# Fitting an antibody to a PB1 domain-containing protein

The surface this antibody covers is a helix rich in charged side chains, the acidic loop that follows it, and a proline-rich stretch near the end of the chain. It belongs to a PB1 domain-containing protein from Opisthorchiidae. Every structure and binding outcome here is computed, not measured.

Target sequence: MPVVKIHLKLPEPKKPEVCRWTPNKPLNDLTIKDIHNRCEKMDDGTYDNYSIRWNDGTDMCLITNNDQLREAIRLQRAKIKDTEEEFSFYVEAHPPVKSAGGRPAARPR

Starting antibody Fv: VH: QVQLQQSDAELVKPGASVKISCKASGYTFTSYVMHWVKQKPEQGLEWIGYIYPGNGATKYNEKFKGKATLTADKSSSTAYMQLNSLTSEDSAVYFCKMTGKHYWGQGTTLTVSS VL: DIVMTQSQKFMSTSLGNRVSVTCKASQNDDLVIAWFQQKPGQSPKTLIYSDSNRASGVPDRFTGSGSGTDFTLTINNVQSEDLAEYFCQQKNFGILTFGGGTKLEIK

Predicted starting complex, target first:
């Protein structure tokens, strides 16, 4: 099972955290919820709203759904093949936000 | 040392309202979600909702919308839960619980009786 | 909505034995699980958070395990002070869901 590195940015005054994680499923089956749940373990359940990005070598690309996550994994795997690089995601934890006009804050799928 | 100190037990009549407090100390009050939980005798724990004191954001269990109103006072590091239109079904012990390290308040017993 | 089920409402054991309190989730969502102990007349106390991490001051005879939909709190070498009710809890997007509880009696 490949190791995934999670770079978690927490709201001030908390310091960023980095952990190495071996998921309990194949990476092709990994979901945004799996990443969010891992981040909740890192911050002791303090937050439940996260934004996920990955670095394609040029830009920090946003991941908002599981299709984008699968594509990020596919592209990372090709890029890191035969290297010492690890799969990496850059996650920012967000405090809860007030709902605008009765609509709840968006949740990843 | 984290401490959540709740207000004293309440004895109230049906139809009244009550406001239960939870005073936090030992951590940055505005940086952690505060949950409220109901426990009736011989029943399990039931989640009421949460407040994030940093910005006042709330989320409620649908069962408690209209029954419970959650507020927080940053200057006193105190969270509040108001319960409205009380009935005997509201008689319970109510806990505040912060996120992170999972500290619990001591509980506030509410008795609704004629 | 995720339902957490503790099918055993009561368990009875003897000092020094090993017991397993079980909790089953209605969905396999890679849940973040906590376990609480509540002694008679007291507020709940966190034993386990984030599936398997013991809270500060919790003896190592308490262990949390499980995956998928099946989660277990194991109490090794049961002591008289372990007379309590045990609850599992999951968190999902800020919503807390509790199991119904398991009362442990010690003969």
């Amino acid at each position: 099972m490949p190791v995934v590195k999670i770079h978690l940015k927490l709201p001030e005054p908390k310091k960023p955290e980095v952990c190495r994680w071996t998921p309990n499923k194949p990476l092709n089956d990994l979901t945004i919820k799996d990443i969010h749940n891992r981040c909740e373990k890192m911050d002791d359940g303090t937050y439940d709203n996260y934004s996920i990005r990955w670095n394609d070598g040029t830009d920090m690309c946003l991941i908002t759904n599981n299709d984008q996550l699968r594509e990020a994994i596919r592209l990372q795997r090709a890029k890191i093949k035969d290297t010492e690089e690890e799969f990496s995601f850059y996650v920012e934890a967000h405090p809860p936000v007030k709902s605008a006009g009765g609509r709840p804050a968006a949740r990843p799928r | 040392q984290v401490q959540l100190q709740q207000s004293d037990a309440e004895l109230v009549k049906p139809g009244a309202s009550v406001k239960i407090s939870c005073k936090a100390s030992g951590y940055t009050f505005t940086s952690y979600v505060m949950h409220w939980v109901k426990q009736k005798p011989e029943q399990g724990l039931e989640w009421i909702g949460y407040i994030y004191p940093g910005n006042g954001a709330t989320k409620y269990n649908e069962k408690f919308k209209g029954k419970a109103t959650l507020t927080a006072d940053k200057s006193s590091s105190t969270a509040y839960m108001q319960l409205n239109s009380l009935t005997s079904e509201d008689s319970a012990v109510y806990f505040c619980k912060m996120t992170g390290k999972h500290y619990w308040g001591q509980g506030t017993t509410l008795t609704v009786s004629s | 909505d995720i339902v957490m089920t503790q099918s055993q409402k009561f368990m009875s054991t003897s000092l020094g034995n090993r017991v397993s309190v079980t909790c089953k989730a209605s969905q396999n969502d890679d849940l973040v699980i906590a376990w609480f102990q509540q002694k008679p007349g007291q507020s709940p106390k966190t034993l386990i958070y984030s599936d398997s991490n013991r809270a500060s001051g919790v003896p190592d005879r308490f262990t949390g395990s499980g995956s998928g939909t099946d989660f277990t709190l194991t109490i090794n070498n049961v002591q008289s002070e372990d007379l309590a009710e045990y609850f599992c809890q999951q968190k999902n997007f800020g919503i807390l869901t509790f199991g119904g509880g398991t009362k442990l009696e010690i003969k």

Numbering runs sequentially along each chain, without an antibody numbering scheme. Initially, the heavy-chain CDR-H2 loop lies against target Pro95 to Lys98, while the light-chain loops meet the helix from target Lys33 to Lys41. Each design is built on the best so far, the incumbent, and compared with it.

## The helix face and the loop beside it

Claim: heavy-chain histidine 102 to glutamate with light-chain phenylalanine 93 to arginine makes a better binder. Agree or disagree?

Result: Disagree; predicted binding is about equal. Glutamate gives up histidine's faint touch on target Asp44. Phenylalanine rests against target Lys33, whereas arginine only grazes Asp48. Neither new charge finds a steady partner, and the starting design stays the incumbent.

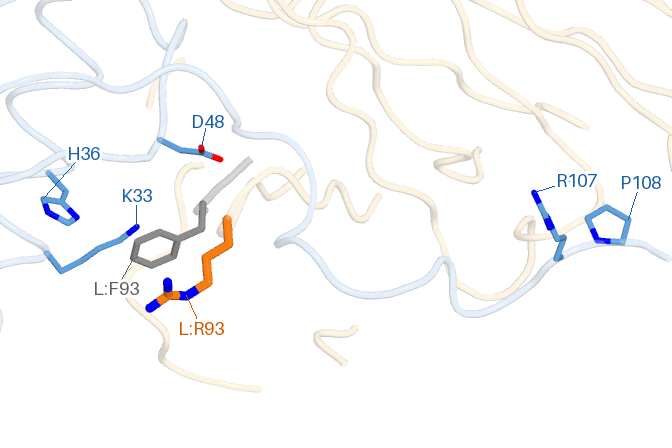
Light-chain phenylalanine 93 (gray) to arginine (orange), with target Lys33, His36 and Asp48 in blue. Each close-up shows one of several predicted models, with close polar atoms joined by dashes; the text counts only contacts that most of the models share.

Do light-chain leucine 31 to tyrosine and tyrosine 49 to methionine render the binder less effective?

Result: No; it is modelled as equally effective, and neither edit is kept. Position 31 brushes target Asn37 before and after, with tyrosine also skimming Lys33. Position 49 loses a marginal contact with target Asp44. Both side chains seem peripheral here.

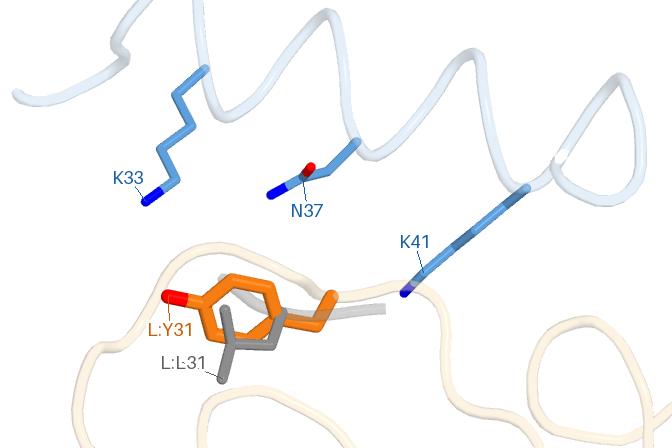
Light-chain leucine 31 to tyrosine, with target Lys33, Asn37 and Lys41.

## The proline-rich stretch

Help me check this one: is the design with heavy-chain tyrosine 50 to valine and tyrosine 52 to leucine better than the incumbent?

Result: No, it is predicted to be far poorer. Both tyrosines lie against target Pro96, and heavy-chain Tyr52 also covers Pro95. Without them the antibody cannot be placed reliably. Aromatic faces stack well on proline, which branched side chains may fail to imitate, though these edits are not separated.

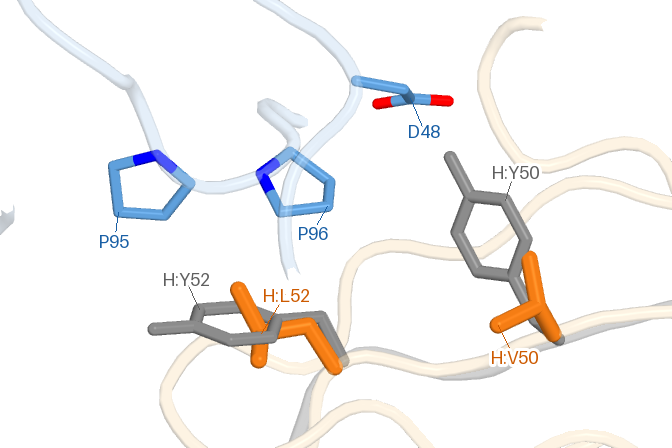
Heavy-chain tyrosine 50 to valine and tyrosine 52 to leucine, laid onto the earlier pose beside target Asp48, Pro95 and Pro96.

Is heavy-chain asparagine 55 to tyrosine tolerated without loss of affinity?

Result: No, predicted affinity falls steeply. Asparagine hydrogen-bonds to the backbone of target Pro96, while its own backbone bonds to Lys98. With tyrosine, no convincing arrangement emerges. A bulky ring probably cannot replace a short amide so close to the target's main chain.

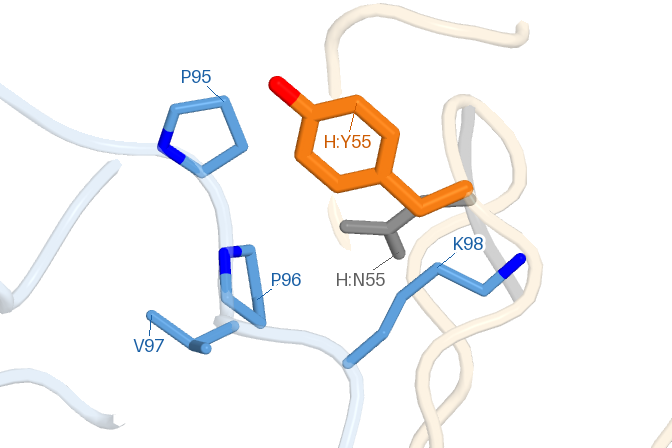
Heavy-chain asparagine 55 to tyrosine, with target Pro95 through Lys98.

Would you call heavy-chain tyrosine 52 to phenylalanine with lysine 59 to alanine a gain or a loss?

Result: Seemingly a wash in predicted binding, so the incumbent stays. Phenylalanine still covers target Pro95 and Pro96, suggesting the hydroxyl is dispensable. Position 59 has no stable partner in either form. The pose shifts, and light-chain Asp29 loses its bonds to target Lys33 and Asn37 while light-chain Lys91 settles against Asp48.

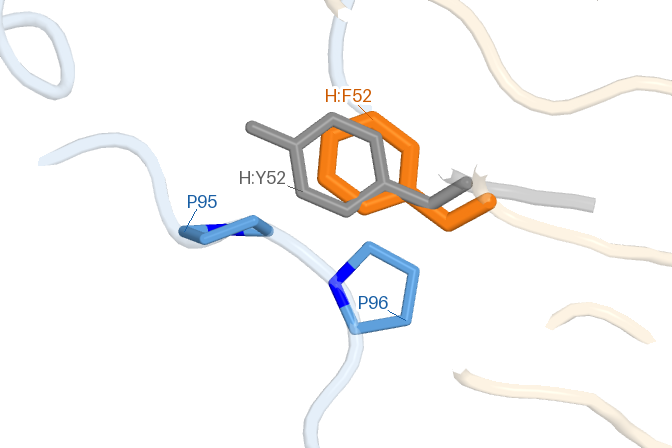
Heavy-chain tyrosine 52 to phenylalanine, with target Pro95 and Pro96.

Suppose the incumbent acquires heavy-chain tyrosine 52 to serine and light-chain serine 50 to alanine. Which way does binding move?

Result: Sharply downward, by prediction, with no trustworthy pose to inspect. Serine is probably too small to replace the ring over target Pro95 and Pro96. Light-chain Ser50 sits against target Lys41, so its replacement may also contribute.

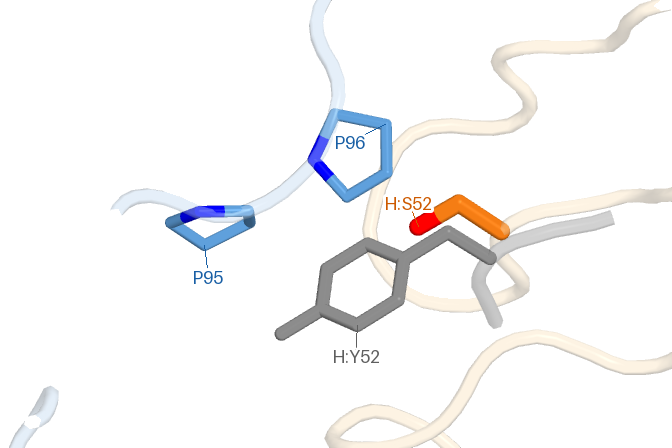
Heavy-chain tyrosine 52 to serine, with target Pro95 and Pro96.

## The light-chain loops along the helix

Claim: light-chain asparagine 92 to serine with phenylalanine 93 to tyrosine beats the incumbent. Agree or disagree?

Result: Agree; it is predicted to bind better and becomes the incumbent. Where asparagine only skims target Lys33, serine hydrogen-bonds to Asn37. Tyrosine keeps phenylalanine's contact with target Lys33, adds His36, Arg107 and Pro108, and bonds through its backbone to Glu40. Target Asp48 trades a hydrogen bond with light-chain Gly94 for a salt bridge with heavy-chain Lys59. The broader fit plausibly explains the gain, which belongs to the pair.

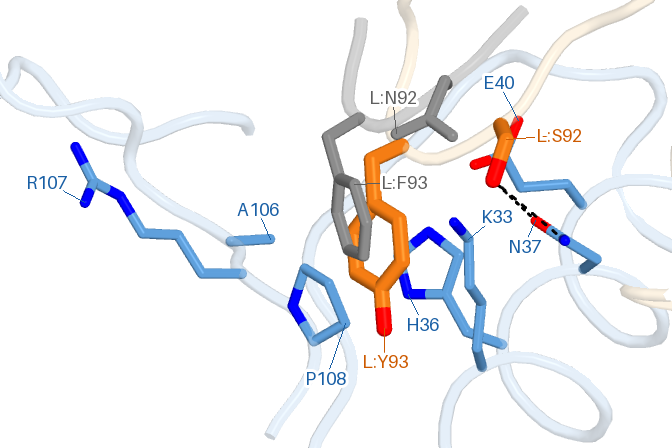
Light-chain asparagine 92 to serine and phenylalanine 93 to tyrosine, with target Lys33, His36, Asn37, Glu40 and Pro108.

Do light-chain asparagine 28 to lysine and leucine 31 to methionine make the binder less effective?

Result: Yes, modelled binding weakens. Position 28 loses its backbone hydrogen bond to target Lys25, and that of position 31 moves from target Lys41 to Lys33. Bonds to target Asn37 and the Asp48 salt bridge also disappear. An added lysine may be unwelcome beside this lysine-rich surface.

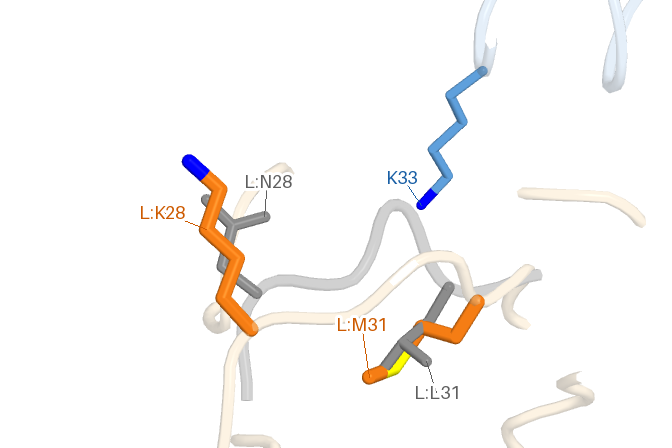
Light-chain asparagine 28 to lysine and leucine 31 to methionine near target Lys33, with the old binder laid onto the new pose.

Check another with me: is the design with heavy-chain threonine 99 to glycine and light-chain lysine 91 to glutamine the better binder?

Result: Yes, it is predicted to be, and both edits carry forward. Glycine gives up threonine's glancing contacts with target Asp44 to Thr46. Lysine merely leans on target Gly45, whereas glutamine also lies against Glu40 and hydrogen-bonds to it and to the Gly45 backbone. Light-chain Ser50 gains a bond to target Asp44. A well-placed neutral amide may suit this acidic patch, although the glycine could also help.

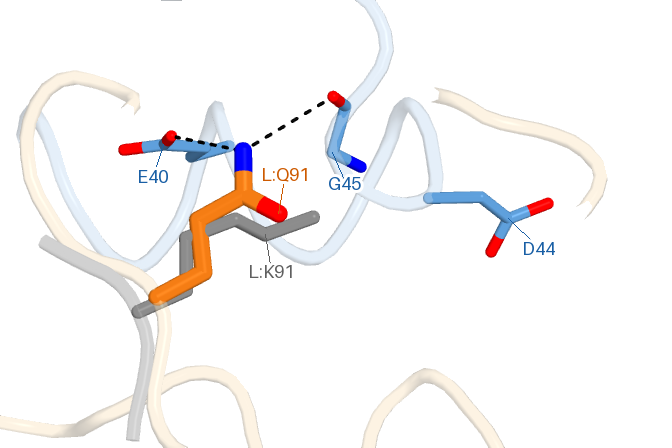
Light-chain lysine 91 to glutamine, with target Glu40, Asp44 and Gly45.

## The helix end and the acidic loop

Are heavy-chain tyrosine 50 to histidine and light-chain serine 50 to asparagine tolerated without loss of affinity?

Result: No, computed affinity drops. Tyrosine hydrogen-bonds to target Asp48 and rests on both it and Pro96; histidine scarcely reaches Asp48. Asparagine keeps serine's bond to target Asp44 and adds contacts with Lys41, although light-chain Tyr49 leaves Asp44. The lost heavy-chain tyrosine seems the likelier cause.

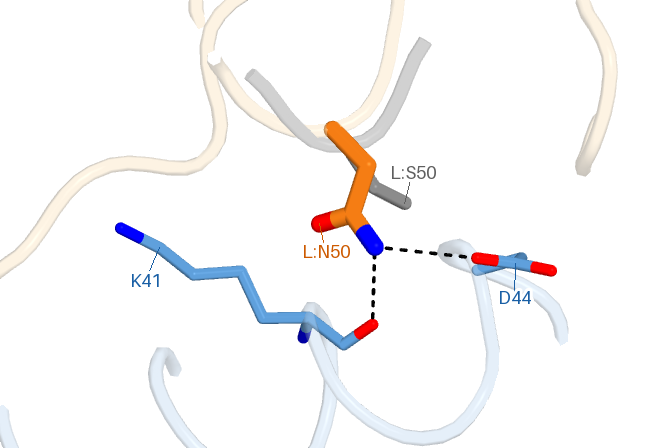
Light-chain serine 50 to asparagine, with target Lys41 and Asp44.

In your view, is heavy-chain serine 31 to proline with light-chain leucine 31 to methionine a gain or a loss?

Result: Seemingly neither; predicted binding is level and the incumbent stands. Proline exchanges a faint contact with target Thr46 for one with Tyr47. Methionine preserves leucine's hydrogen bond to target Lys41, which uses the binder's backbone and so need not depend on a particular side chain.

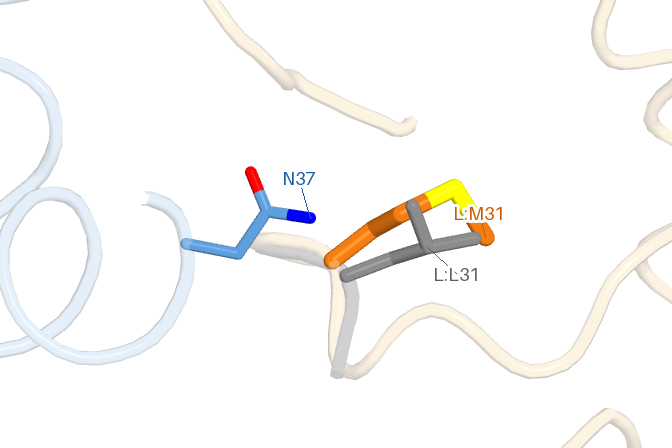
Light-chain leucine 31 to methionine, with target Asn37.

If the incumbent acquires light-chain valine 32 to alanine, where does binding go?

Result: Upward, the prediction says, and this becomes the incumbent. Valine presses on target Glu40 and Lys41, alanine only on Lys41. Meanwhile light-chain Asp30 meets target Trp21, and light-chain Ser50 bonds to the Lys41 backbone. The smaller side chain probably lets its neighbours settle closer.

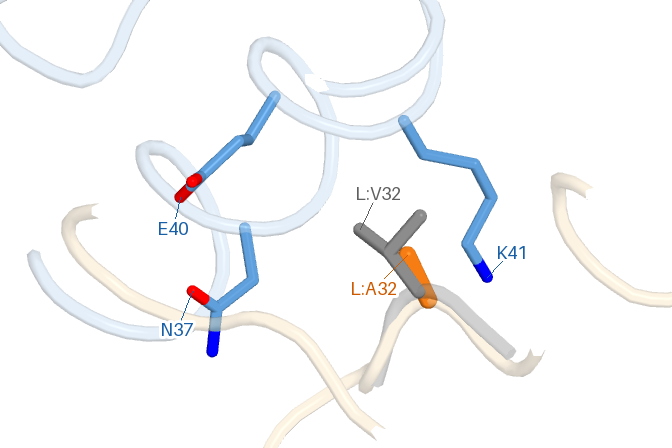
Light-chain valine 32 to alanine, with target Asn37, Glu40 and Lys41.

Do light-chain leucine 31 to glutamate and asparagine 53 to phenylalanine leave the binder less effective?

Result: Yes, it is expected to bind less well. Glutamate loses the backbone bond to target Lys41, only brushing it and Asn37. Phenylalanine drops asparagine's slight contact with target Asp44. A new salt bridge from light-chain Asp29 to target Lys25 apparently does not compensate.

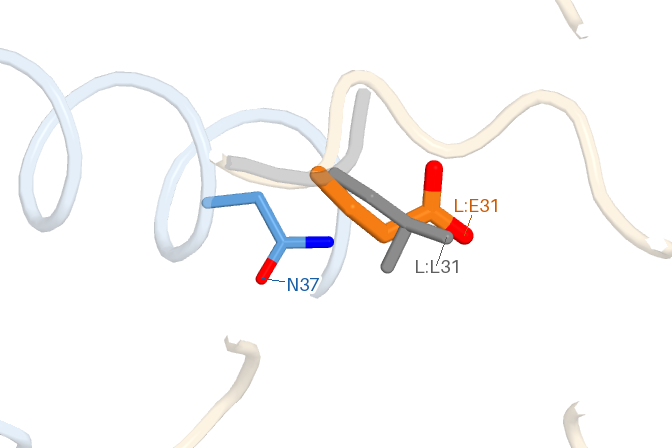
Light-chain leucine 31 to glutamate, with target Asn37.

Help me judge heavy-chain tyrosine 52 to glycine with glycine 100 to tyrosine: is this a better binder than the incumbent?

Result: No, it is computed to be far poorer, and its placement is uncertain. One edit strips the ring from target Pro95 and Pro96. The other adds bulk where glycine just touches target Asp44 to Thr46. Lost stacking, crowding or both could be responsible.

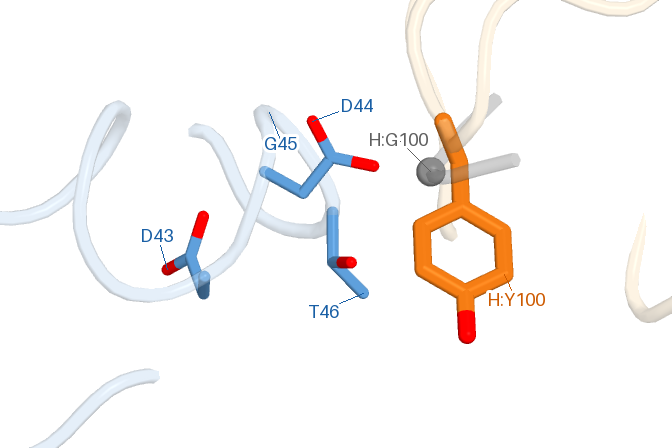
Heavy-chain glycine 100 to tyrosine, with target Asp43 through Thr46.

## Around target Lys33 and Lys41

Is light-chain aspartate 29 to lysine tolerated without loss of affinity?

Result: No, predicted affinity declines. Lysine keeps the packing on target Lys33 and the backbone bond to Asn37, but forfeits the Lys33 salt bridge. It escapes aspartate's like-charge neighbour, target Asp34, only to meet its own in Lys25. On balance, this spot appears to prefer negative charge.

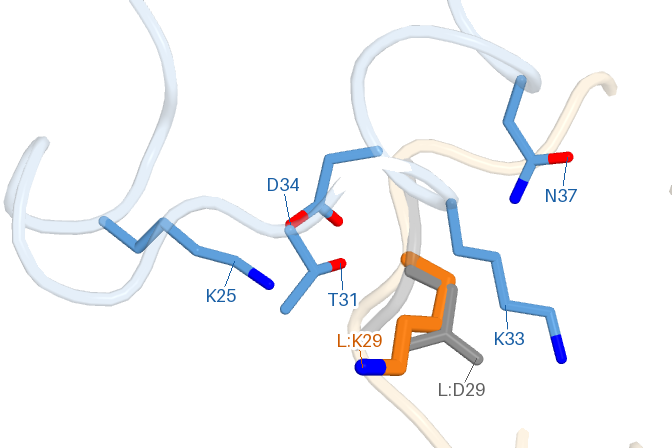
Light-chain aspartate 29 to lysine, with target Lys25, Lys33, Asp34 and Asn37.

Would you expect a gain or a loss from heavy-chain tyrosine 52 to histidine with light-chain tyrosine 93 to methionine?

Result: Seemingly a large loss in modelled binding. Histidine still covers target Pro95 and Pro96. Methionine retains target Lys33, His36 and Glu40 but misses Pro108, and light-chain Asp29 no longer nestles against Lys33. These modest contact changes do not explain the size of the drop.

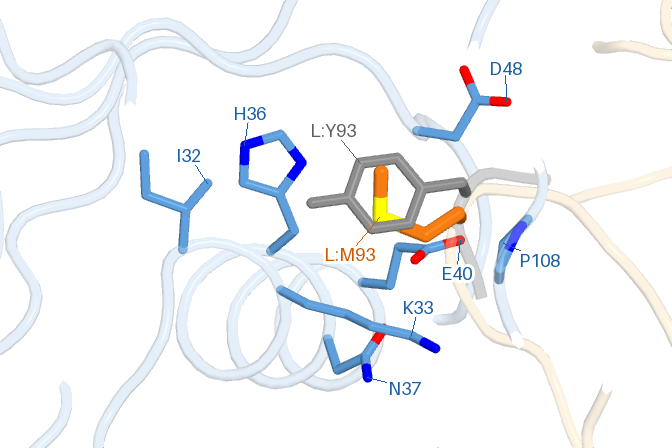
Light-chain tyrosine 93 to methionine, with target Lys33, His36, Glu40 and Pro108.

Imagine the incumbent with light-chain asparagine 28 to glutamate and tyrosine 93 to asparagine. Which direction does binding take?

Result: Downward, as predicted by the model. Glutamate keeps the hydrogen bond to target Asn24 but loses the backbone bond to Lys25. Asparagine keeps the backbone bond to target Glu40, yet seems too small to cover Lys33, His36 and Pro108. Light-chain Asp30 also leaves target Trp21.

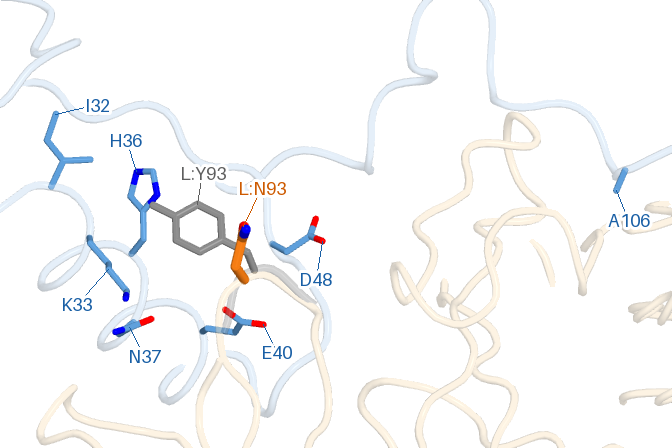
Light-chain tyrosine 93 to asparagine, with target Lys33, His36 and Glu40.

Claim: heavy-chain tyrosine 32 to phenylalanine with light-chain serine 50 to arginine improves on the incumbent. Agree or disagree?

Result: Disagree; it is predicted to bind worse. Either ring rests on target Thr46. Arginine lies along target Lys41 and forms a salt bridge with Asp44, replacing serine's hydrogen bonds to both. Heavy-chain His102 loses its bond to the Asp44 backbone, and light-chain Asp51 its packing on Lys41. Arginine's bulk may cost more than its charge earns.

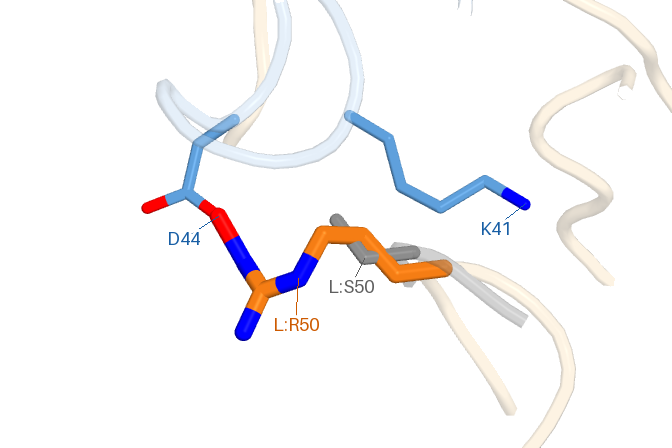
Light-chain serine 50 to arginine, with target Lys41 and Asp44.

## The whole interface

The best design combines heavy-chain threonine 99 to glycine with light-chain valine 32 to alanine, lysine 91 to glutamine, asparagine 92 to serine and phenylalanine 93 to tyrosine. It is predicted to bind far better than the start, with a confidently modelled interface.

Final sequence: VH: QVQLQQSDAELVKPGASVKISCKASGYTFTSYVMHWVKQKPEQGLEWIGYIYPGNGATKYNEKFKGKATLTADKSSSTAYMQLNSLTSEDSAVYFCKMGGKHYWGQGTTLTVSS VL: DIVMTQSQKFMSTSLGNRVSVTCKASQNDDLAIAWFQQKPGQSPKTLIYSDSNRASGVPDRFTGSGSGTDFTLTINNVQSEDLAEYFCQQQSYGILTFGGGTKLEIK

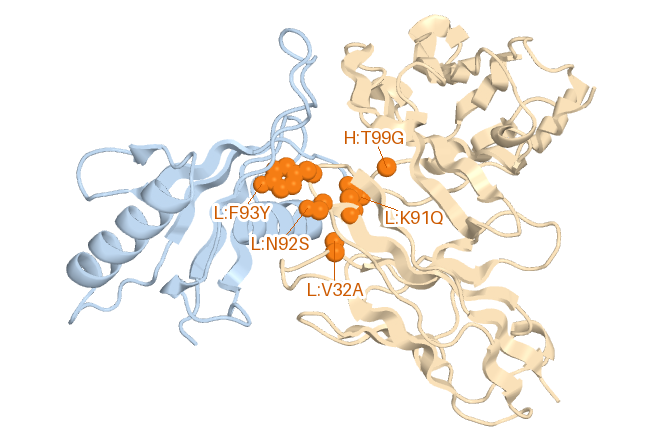
The final complex, with the target pale blue, the binder pale orange and side chains that differ from the start as orange spheres.

What does this target want? Over its prolines, the predictions favor six-membered aromatic rings: heavy-chain Tyr50, which also bonds to target Asp48, and tyrosine or phenylalanine at heavy-chain 52. Beside them, compact heavy-chain Asn55 holds the target's backbone.

Along the helix, they favor acidic side chains facing basic ones: light-chain Asp29 pairs with target Lys33, and the unedited light-chain Asp30 and Asp51 with Lys41. They also favor a small light-chain Ala32, neutral hydrogen-bonding groups at light-chain Ser50, Gln91 and Ser92, and a broad ring at light-chain Tyr93.

The predictions argue most directly against tyrosine at heavy-chain 55 and lysine at light-chain 29, each tested alone. Paired edits suggest, less certainly, avoiding smaller replacements for the rings at heavy-chain 50 and 52, methionine or asparagine at light-chain 93, and extra bulk at light-chain 50, even when it brings a salt bridge.